A protein surface that mixes greasy and charged side chains poses a double problem: a binder must cover the nonpolar groups while giving any charge it buries a partner to replace water. The small ubiquitin-related modifier of Papaver presents such a surface where a helix lies beside a sheet, and the binder here is an antibody Fv. All structures and binding effects described are inferred by computation, not observed.

Target sequence: MGFGLRNRTCLPTNMSGVVVAEGSSSHVHITVKSNCVGDEVFFRMKRNSLLSKLINAYCELKGIQIVPSTFNTIRFVYDGTRIKPEDTPNQLGMENGAEIDCIVELIGGGY

Starting Fv: VH: EVQLVESGGGLVQPGGSLRLSCAASGFTLGKPAIHWVRQAPGKGLEWVASIKPSKGNTYYADSVKGRFTISADTSKNTAYLQMNSLRAEDTAVYYCARPLMPGDDDPGFHYWGQGTLVTVSS VL: DIQMTQSPSSLSASVGDRVTITCRASQSIDDNLAWYQQKPGKAPKLLIYSAPLPSSGVPSRFSGSRSGTDFTLTISSLQPEDFATYYCQQYSSSTVTFGEGTKVEIK

Predicted starting complex, target first:
């Protein structure tokens, strides 16, 4: 279970001259974590791009197919709030090191 | 799962033509960029061409500009590299590759095919 | 055109060694640099992108850093499976450029 990126005390002290956390003010580094679908995935995306792009890329990488029957069983959550398809990192106040939780709920009935 | 499978390689004489295919599965072609990268025997990687999704813009390395054409057929979920006026220095394994993210926000190539060999020889 | 000067062209190292490979861009590319590992007969594998970000499943011994136009791939403790050729790649423009590669061999 990886909270390693949340613990920035492990960053190299010789990062002067390179603003790793702000290496591009137009982009943000986001981590997607899940307790059910393997390793964390790190993303770099424009602050004004739709988070639906990130969600789709994550699902492609993990082999997750979001269909109507599973739509309400898989959620992407930032800071306690479900991410909507039209949200952007800027709208949600994301900064480098932001973490999105991919939450998979147990399904008994399949729809 | 995302897969890219190249085909169409083979032996061709100098001055000849060949069309490579990159069959995609697990995603819809046209949303992420598609790239062709080649590697001559014993040599390093060389980018060849890209087709990017925003307006279907195409980009080419100077070494192939005017001779090669990258394209995509979404009805077949397949990208192509048409290679004309082939030269001995075009001999290489040709890979297709794509980034993780769709659009122009694409860091690095996360997905690669297995490659297809093109040999240009008399 | 953006040139990528990768060094060294080859190196010999032992298991457990710390290995450093560098790429220098001929002009600013911000953090638009990736590192690949390639073993003979295989397609390249993305290790690091956007300067420090690891690809999914990449061991923590691999790290990337940037200082201006100088980029570094570090392997903190070389393992037997790490003997391979490594390439950097810029993607900051409409064209793409790879470094010439670094072959890491067993000493």
């Amino acid at each position: 279970m990886g909270f390693g990126l949340r613990n920035r005390t492990c960053l190299p002290t010789n990062m002067s001259g390179v603003v790793v956390a702000e290496g591009s003010s137009s982009h943000v580094h986001i981590t997607v974590k899940s307790n059910c679908v393997g390793d964390e995935v790190f993303f770099r995306m424009k602050r004004n791009s739709l988070l639906s792009k990130l969600i789709n890329a994550y699902c492609e990488l993990k082999g997750i197919q979001i269909v109507p029957s599973t739509f309400n069983t898989i959620r992407f959550v930032y800071d306690g709030t479900r991410i909507k398809p039209e949200d952007t990192p800027n709208q949600l106040g994301m900064e480098n090191g932001a973490e999105i939780d991919c939450i998979v709920e147990l399904i008994g009935g399949g729809y | 799962e995302v897969q890219l499978v190249e085909s169409g390689g083979g032996l061709v004489q100098p001055g000849g033509s060949l069309r490579l295919s990159c069959a995609a599965s697990g995603f819809t072609l046209g949303k992420p960029a598609i790239h062709w990268v080649r590697q001559a025997p014993g040599k390093g990687l060389e980018w060849v061409a890209s087709i990017k999704p925003s307006k279907g813009n195409t980009y080419y390395a100077d070494s192939v500009k005017g001779r090669f054409t990258i394209s995509a057929d979404t009805s077949k979920n397949t990208a192509y590299l048409q290679m004309n006026s082939l030269r001995a220095e075009d001999t290489a394994v040709y890979y297709c590759a794509r980034p993780l993210m769709p659009g122009d926000d694409d860091p690095g190539f996360h997905y690669w095919g297995q490659g297809t060999l093109v040999t240009v020889s008399s | 055109d953006i040139q990528m000067t990768q060094s060294p062209s080859s190196l010999s190292a032992s298991v457990g060694d710390r290995v450093t490979i560098t790429c220098r861009a001929s002009q600013s590319i911000d953090d638009n640099l990736a590192w690949y590992q390639q073993k003979p007969g295989k397609a390249p594998k993305l290790l690091i992108y956007s300067a420090p970000l690891p690809s999914s499943g990449v061991p923590s011994r691999f790290s990337g850093s940037r200082s201006g136009t100088d980029f570094t791939l570090t392997i903190s403790s070389l393992q037997p499976e790490d003997f391979a050729t490594y390439y950097c790649q810029q993607y900051s423009s409409s064209t793409v450029t790879f470094g010439e590669g670094t072959k890491v061999e067993i000493k």

Numbering is sequential along each chain and follows no antibody scheme; residues without a chain label belong to the target. Initially, the third heavy-chain loop lies against Phe43 and the helix, while the light chain meets His29, Phe42 and Arg44 on the strands. Each design is made from, and compared with, the best so far, called the reference.

The first design puts tyrosine in place of heavy-chain Asp105, which forms a salt bridge with Lys46. Predicted affinity is lower. The tyrosine lies against Arg44 and hydrogen bonds to it, apparently too little to repay the lost charge pair.

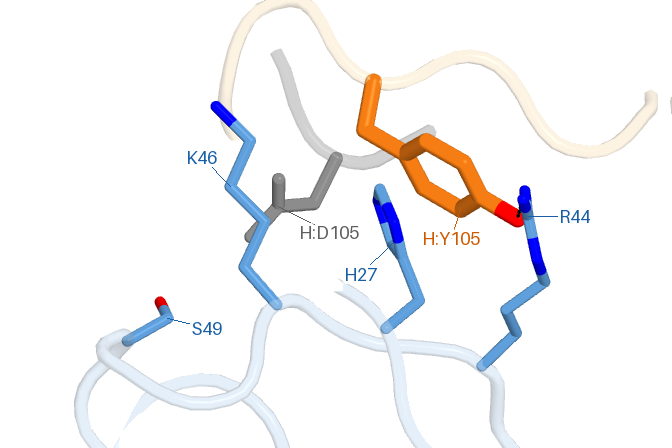
Tyrosine (orange) in place of heavy-chain Asp105 (gray), with target His27, Arg44, Lys46 and Ser49 in blue. Only one of the repeated predictions is pictured each time, with dashes for its possible hydrogen bonds; the description keeps to bonds found in a majority of the models.

The next has tyrosine, tryptophan and asparagine in place of heavy-chain Phe27, Leu100 and Tyr111, and tryptophan in place of light-chain Tyr49. The original residues respectively graze Glu60, cover Phe43, Ala57 and Leu61, rest on Leu61, and hydrogen bond to the Phe42 backbone. The design ranks far worse. No reliable pose emerges, though crowding by the tryptophans is plausible.

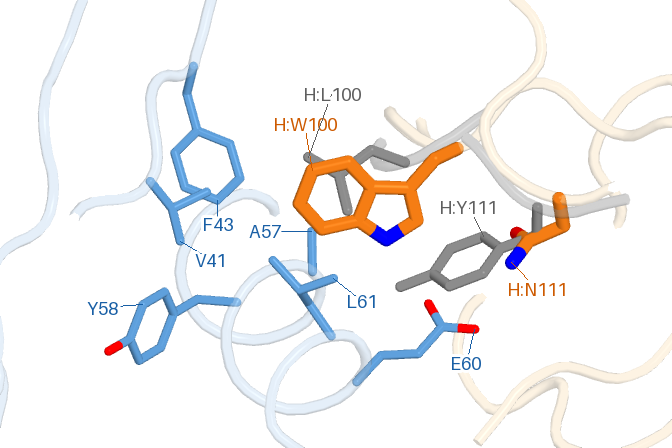
Heavy-chain Trp100 and Asn111 in place of leucine and tyrosine, with Phe43, Ala57 and Leu61.

Another design puts tryptophan, phenylalanine, threonine and asparagine in place of heavy-chain Phe27, Leu100, Asp105 and Pro107. The leucine covers the Phe43 patch and the aspartate pairs with Lys46; the others brush Glu60 and Arg44. Predicted affinity is much lower, and without a trustworthy structure the loss cannot be apportioned.

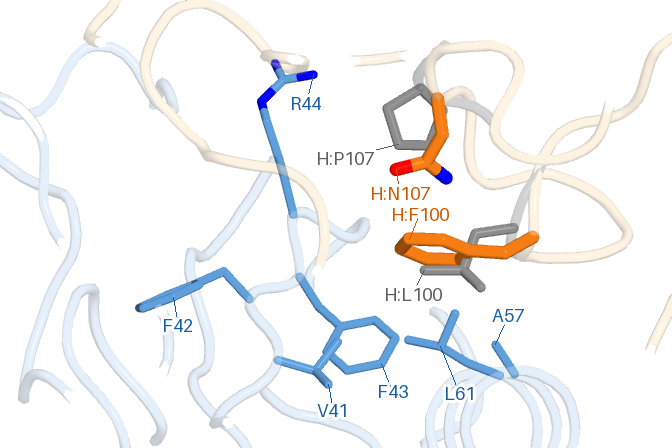
Heavy-chain Phe100 and Asn107 in place of leucine and proline, with Phe43, Arg44 and Leu61.

Isoleucine in place of light-chain Tyr49 changes the framework residue that hydrogen bonds to the Phe42 backbone. This ranks better and becomes the reference. Isoleucine hardly reaches Phe42, but heavy-chain Asp105 moves its salt bridge from Lys46 to Lys53, heavy-chain Met101 gains Ala57, and heavy-chain His110 takes over Leu61 from its neighbor. The benefit may come from this resettling of the loop.

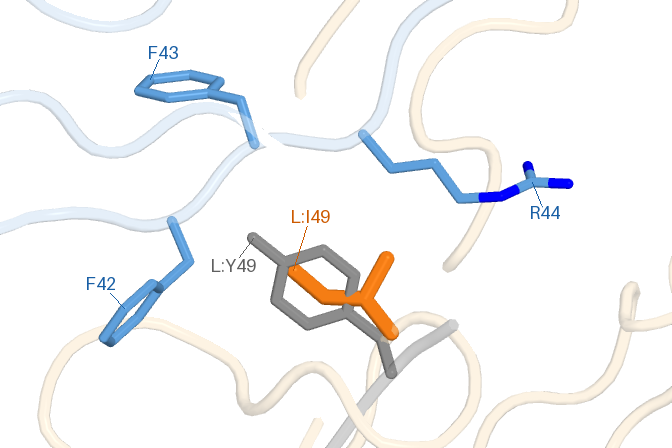
Isoleucine in place of light-chain Tyr49, with Phe42, Phe43 and Arg44.

Tyrosine, valine and alanine then stand in place of heavy-chain Pro102, Asp106 and Tyr111, with tyrosine in place of light-chain Asp30. The proline rests on Lys53, while the others only skim the target. The design ranks far worse and has no dependable pose. Losing the rigid proline may unsettle the loop.

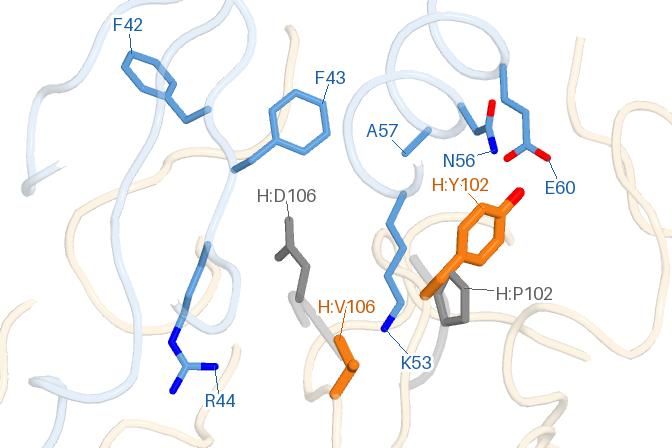
Heavy-chain Tyr102 and Val106 in place of proline and aspartate, overlaid on the reference pose with Arg44 and Lys53.

Leucine in place of heavy-chain Met101 alters a side chain lodged among Phe43, Lys53, Leu54 and Ala57. Predicted affinity is lower. Leucine keeps most of these partners, exchanging Lys53 for Met45; the unbranched, flexible methionine perhaps follows this surface more closely.

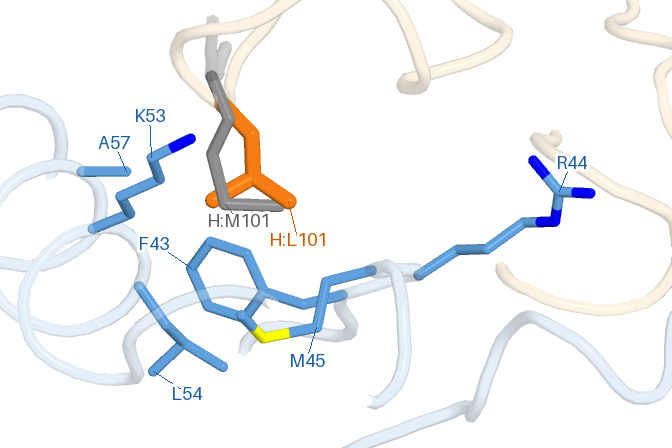
Leucine in place of heavy-chain Met101, with Phe43, Met45, Lys53, Leu54 and Ala57.

The next design has tryptophan and glutamate in place of heavy-chain Ala33 and Pro102, and glutamate and aspartate in place of light-chain Asp31 and Asn32. The alanine has no lasting contact, the proline meets Lys53, and both light-chain residues engage Arg44. The ranking is essentially unchanged, and the reference stays. Light-chain Asp32 now pairs with Arg44, but light-chain Glu31 approaches the like charge of Glu22, so gain and penalty may cancel.

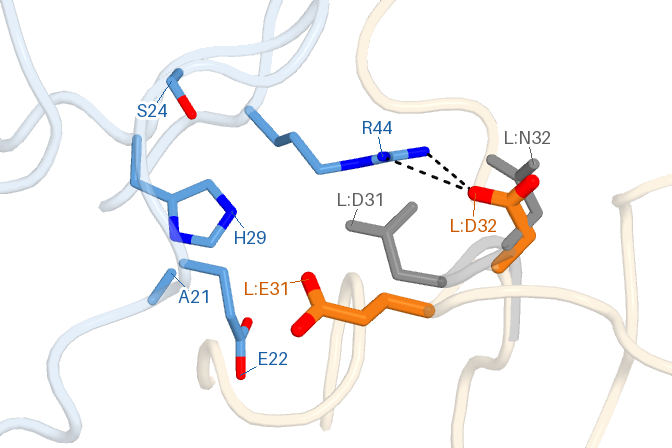
Light-chain Glu31 and Asp32 in place of aspartate and asparagine, with Glu22, His29 and Arg44.

Arginine in place of heavy-chain His110 comes with tyrosine, histidine and valine in place of light-chain Asp30, Ser50 and Pro54. The original histidine covers Leu61 and the proline Phe42; the other contacts are marginal. Predicted affinity is far lower. The pose is uncertain, but a charge beside nonpolar Leu61 could be costly.

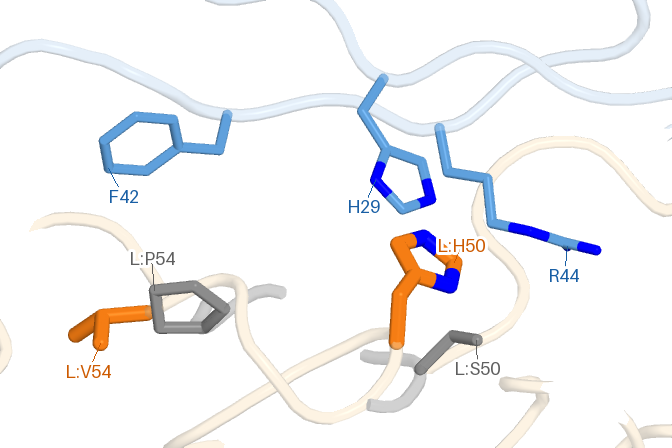
Light-chain His50 and Val54 in place of serine and proline, with His29, Phe42 and Arg44.

Lysine in place of heavy-chain Asp105 joins phenylalanine, methionine and isoleucine in place of light-chain Asp30, Asn32 and Leu53. The heavy-chain aspartate bonds to Lys53, Ser49 and the Lys46 backbone, the asparagine bonds to Arg44, and the leucine spans His29, Phe42 and Arg44. This ranks far worse, with no convincing pose. Reversing a charge beside Lys53 is a likely contributor.

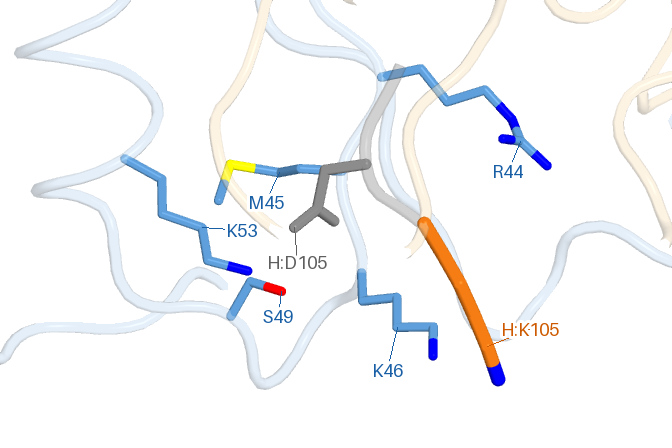
Lysine in place of heavy-chain Asp105, overlaid on the reference pose with Lys46, Ser49 and Lys53.

Arginine and tryptophan in place of heavy-chain Asp104 and Tyr111, with arginine and lysine in place of light-chain Pro52 and Ser56, alter residues that only graze the target, the aspartate near Arg44 and Lys46. Predicted affinity is much lower. No pose is secure, but the added positive charge may repel these basic residues.

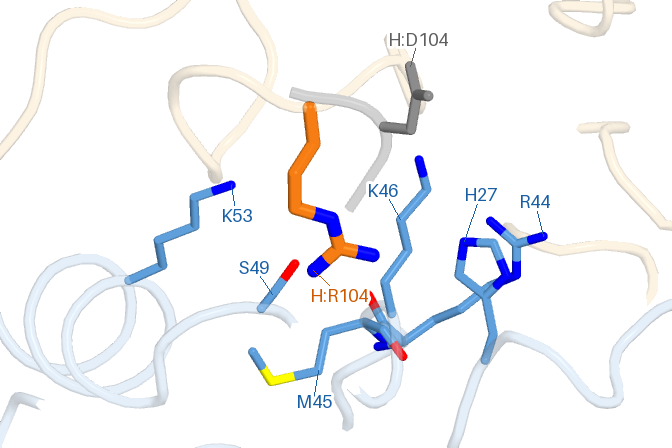
Arginine in place of heavy-chain Asp104, overlaid on the reference pose with His27, Arg44 and Lys46.

Tryptophan in place of light-chain Leu53 enlarges the residue lying across His29, Phe42 and Arg44. It ranks about level and is not kept. The indole hydrogen bonds to His29 and reaches Asn96 but leaves Phe42 and Arg44, seemingly an even trade.

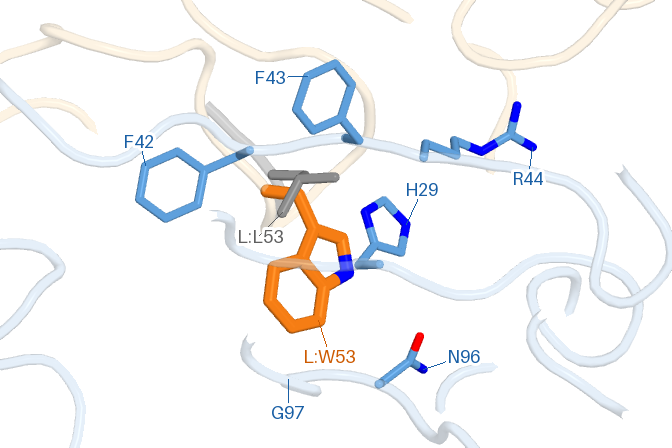
Tryptophan in place of light-chain Leu53, with His29, Phe42 and Asn96.

Next come tyrosines in place of heavy-chain Pro107 and His110, and glutamate and asparagine in place of light-chain Asp31 and Tyr91. The histidine touches Leu61; the aspartate pairs with Arg44, which the other two merely brush. Predicted affinity is higher, and all four mutations are carried forward. Heavy-chain Tyr107 hydrogen bonds to His27 and leans on Arg44, while heavy-chain Tyr110 covers Leu61. Light-chain Glu31 keeps the salt bridge and adds a hydrogen bond to His29, and light-chain Asp30 also pairs with Arg44. Fuller enclosure of the arginine may explain the shared gain.

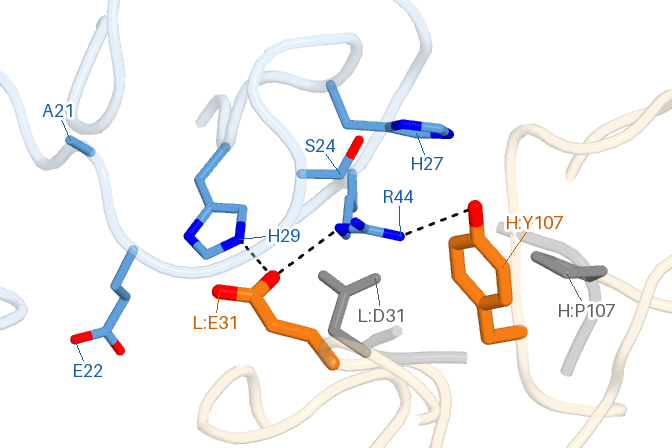
Light-chain Glu31 and heavy-chain Tyr107 in place of aspartate and proline, with His27, His29 and Arg44.

Leucine, valine and leucine in place of heavy-chain Phe27, Leu100 and Tyr111 accompany serine in place of light-chain Glu31. The original leucine covers Phe43 and Leu61, the glutamate holds His29 and Arg44, and both aromatics skim Glu60. The design ranks far worse and cannot be placed reliably. Shorter side chains may forfeit both nonpolar and ionic contacts.

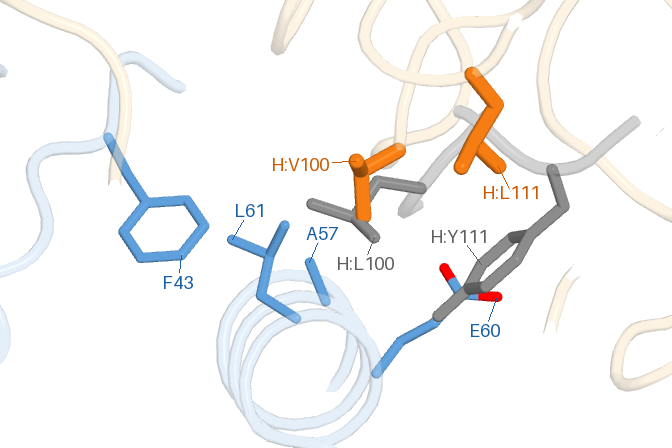
Heavy-chain Val100 and Leu111 in place of leucine and tyrosine, with Phe43, Glu60 and Leu61.

Another design has glutamate and serine in place of heavy-chain Asp104 and Tyr110, the partners of Lys46 and Leu61, and tyrosine and valine in place of light-chain Leu53 and Pro54, both against Phe42. Predicted affinity is far lower. The pose shifts: the Lys46 salt bridge survives, but serine leaves Leu61, the new tyrosine lies on Met15 and His29, and valine scarcely meets Phe42. Poorer cover of these nonpolar side chains probably contributes.

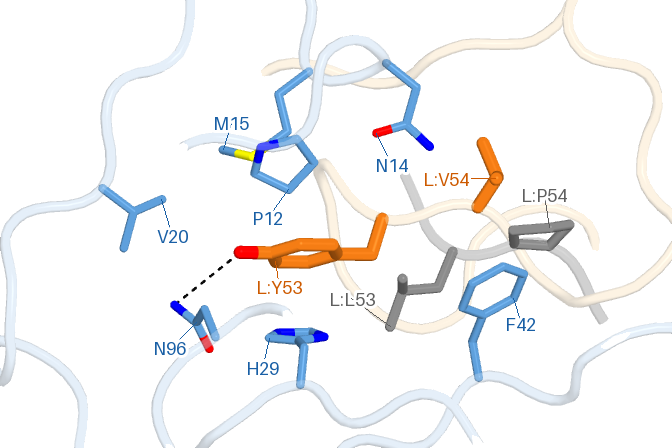
Light-chain Tyr53 and Val54 in place of leucine and proline, with Met15, His29 and Phe42.

Asparagine in place of heavy-chain Asp104 is combined with isoleucines in place of light-chain Asn32 and Ser50 and proline in place of light-chain Ser56. In order, the originals pair with Lys46, hydrogen bond to Arg44, graze Arg44 and touch Leu61. This ranks far worse. The pose is unresolved, though depriving basic residues of polar partners is a plausible cause.

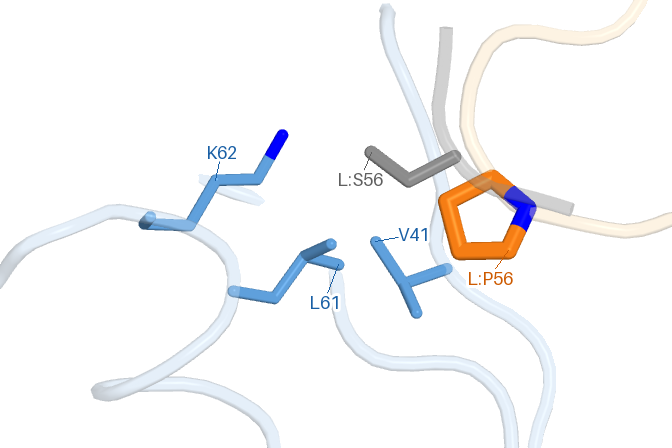
Proline in place of light-chain Ser56, with Val41, Leu61 and Lys62.

Leucine in place of heavy-chain Met101 recurs, with the methionine now touching Phe43, Leu54 and Ala57. Predicted affinity is about the same, and methionine stays. Leucine retains only Phe43, so the contacts do not explain why it is tolerated here; its cost appears to depend on the surrounding sequence.

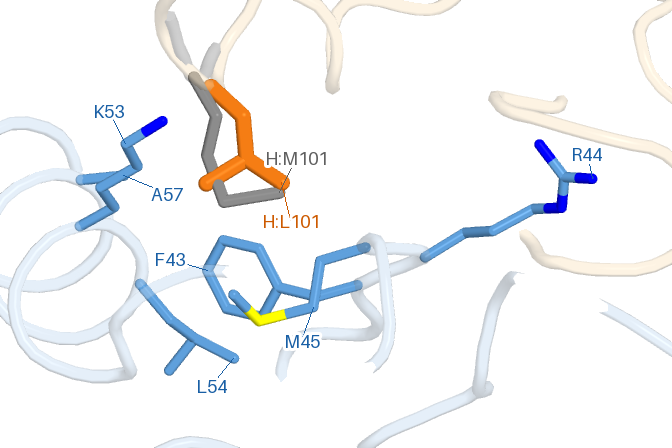
Leucine in place of heavy-chain Met101, with Phe43, Leu54 and Ala57.

Glycine and tyrosine in place of heavy-chain Arg98 and Asp104 come with methionine and phenylalanine in place of light-chain Asp30 and Ser56. The charged originals pair with Glu60, Lys46 and Arg44, and the serine meets Leu61. The design ranks far worse and yields no credible pose, as might follow from removing these salt bridges together.

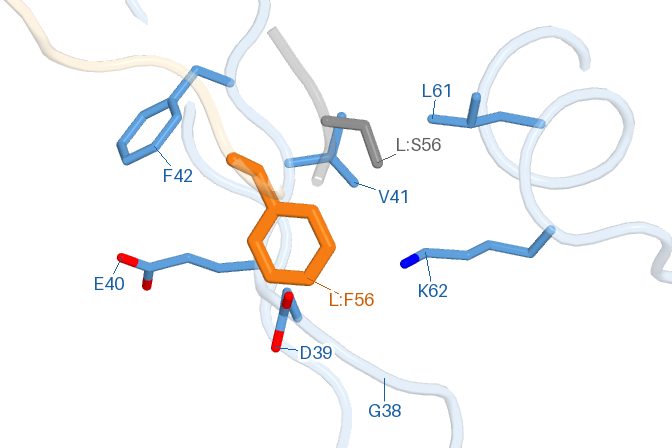
Phenylalanine in place of light-chain Ser56, overlaid on the reference pose with Glu40, Val41 and Leu61.

Glycine in place of heavy-chain Tyr107 is joined by valine, tyrosine and glycine in place of light-chain Leu33, Ile49 and Ser50. The outgoing tyrosine engages His27 and Arg44, the leucine has no stable target contact, and the isoleucine and serine brush Phe42 and Arg44. Predicted affinity is higher, making this the reference. Restored light-chain Tyr49 again hydrogen bonds to the Phe42 backbone, and the backbones of heavy-chain Gly103 and Asp104 bond to Lys46 and His27, although heavy-chain Leu100 and Pro102 lose their packing. The glycines may give the loop room to reseat, but no mutation is tested alone.

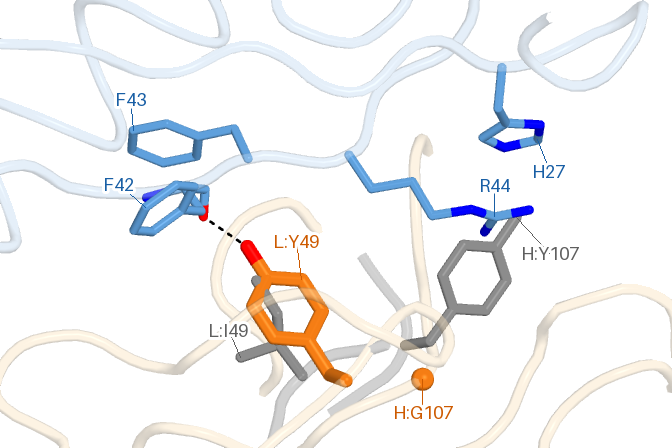
Light-chain Tyr49 and heavy-chain Gly107 in place of isoleucine and tyrosine, with His27, Phe42 and Arg44.

This design is the best overall and ranks far better than the start. It carries heavy-chain Gly107 and Tyr110 and light-chain Glu31, Val33, Gly50 and Asn91, and its interface is predicted with confidence.

Final Fv: VH: EVQLVESGGGLVQPGGSLRLSCAASGFTLGKPAIHWVRQAPGKGLEWVASIKPSKGNTYYADSVKGRFTISADTSKNTAYLQMNSLRAEDTAVYYCARPLMPGDDDGGFYYWGQGTLVTVSS VL: DIQMTQSPSSLSASVGDRVTITCRASQSIDENVAWYQQKPGKAPKLLIYGAPLPSSGVPSRFSGSRSGTDFTLTISSLQPEDFATYYCQQNSSSTVTFGEGTKVEIK

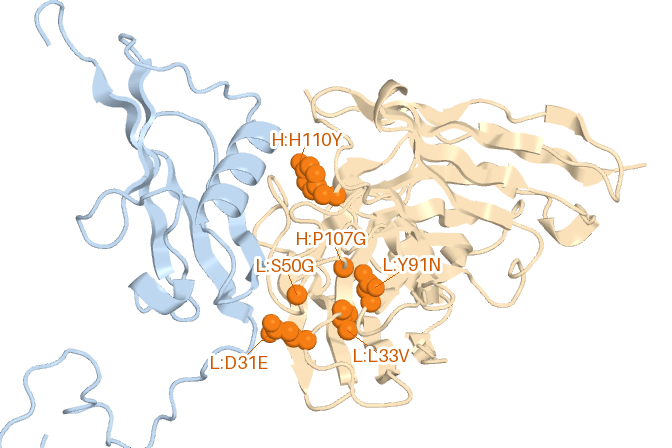
The final complex, with the target pale blue, the binder pale orange and side chains that differ from the start as orange spheres.

The predictions favor nonpolar contacts bordered by complementary charges. Flexible heavy-chain Met101 lies among Phe43, Met45, Leu54 and Ala57, aromatic heavy-chain Tyr110 covers Leu61, and compact light-chain Leu53 and Pro54 cover Phe42. Arg44 takes acidic or polar partners in light-chain Glu31 and Asn32 and heavy-chain Asp105, while heavy-chain Asp104 and Arg98 pair with Lys53 and Glu60. Light-chain Tyr49 bonds to the strand backbone in the company of the new glycines, although isoleucine ranks better in the starting context.

The predictions disfavor adding positive charge near Arg44, Lys46 and Lys53, stripping those residues of acidic partners, and uncovering Phe42 or Leu61. Most of these warnings rest on combined mutations, so they apply more firmly to the overall chemical pattern than to any single position.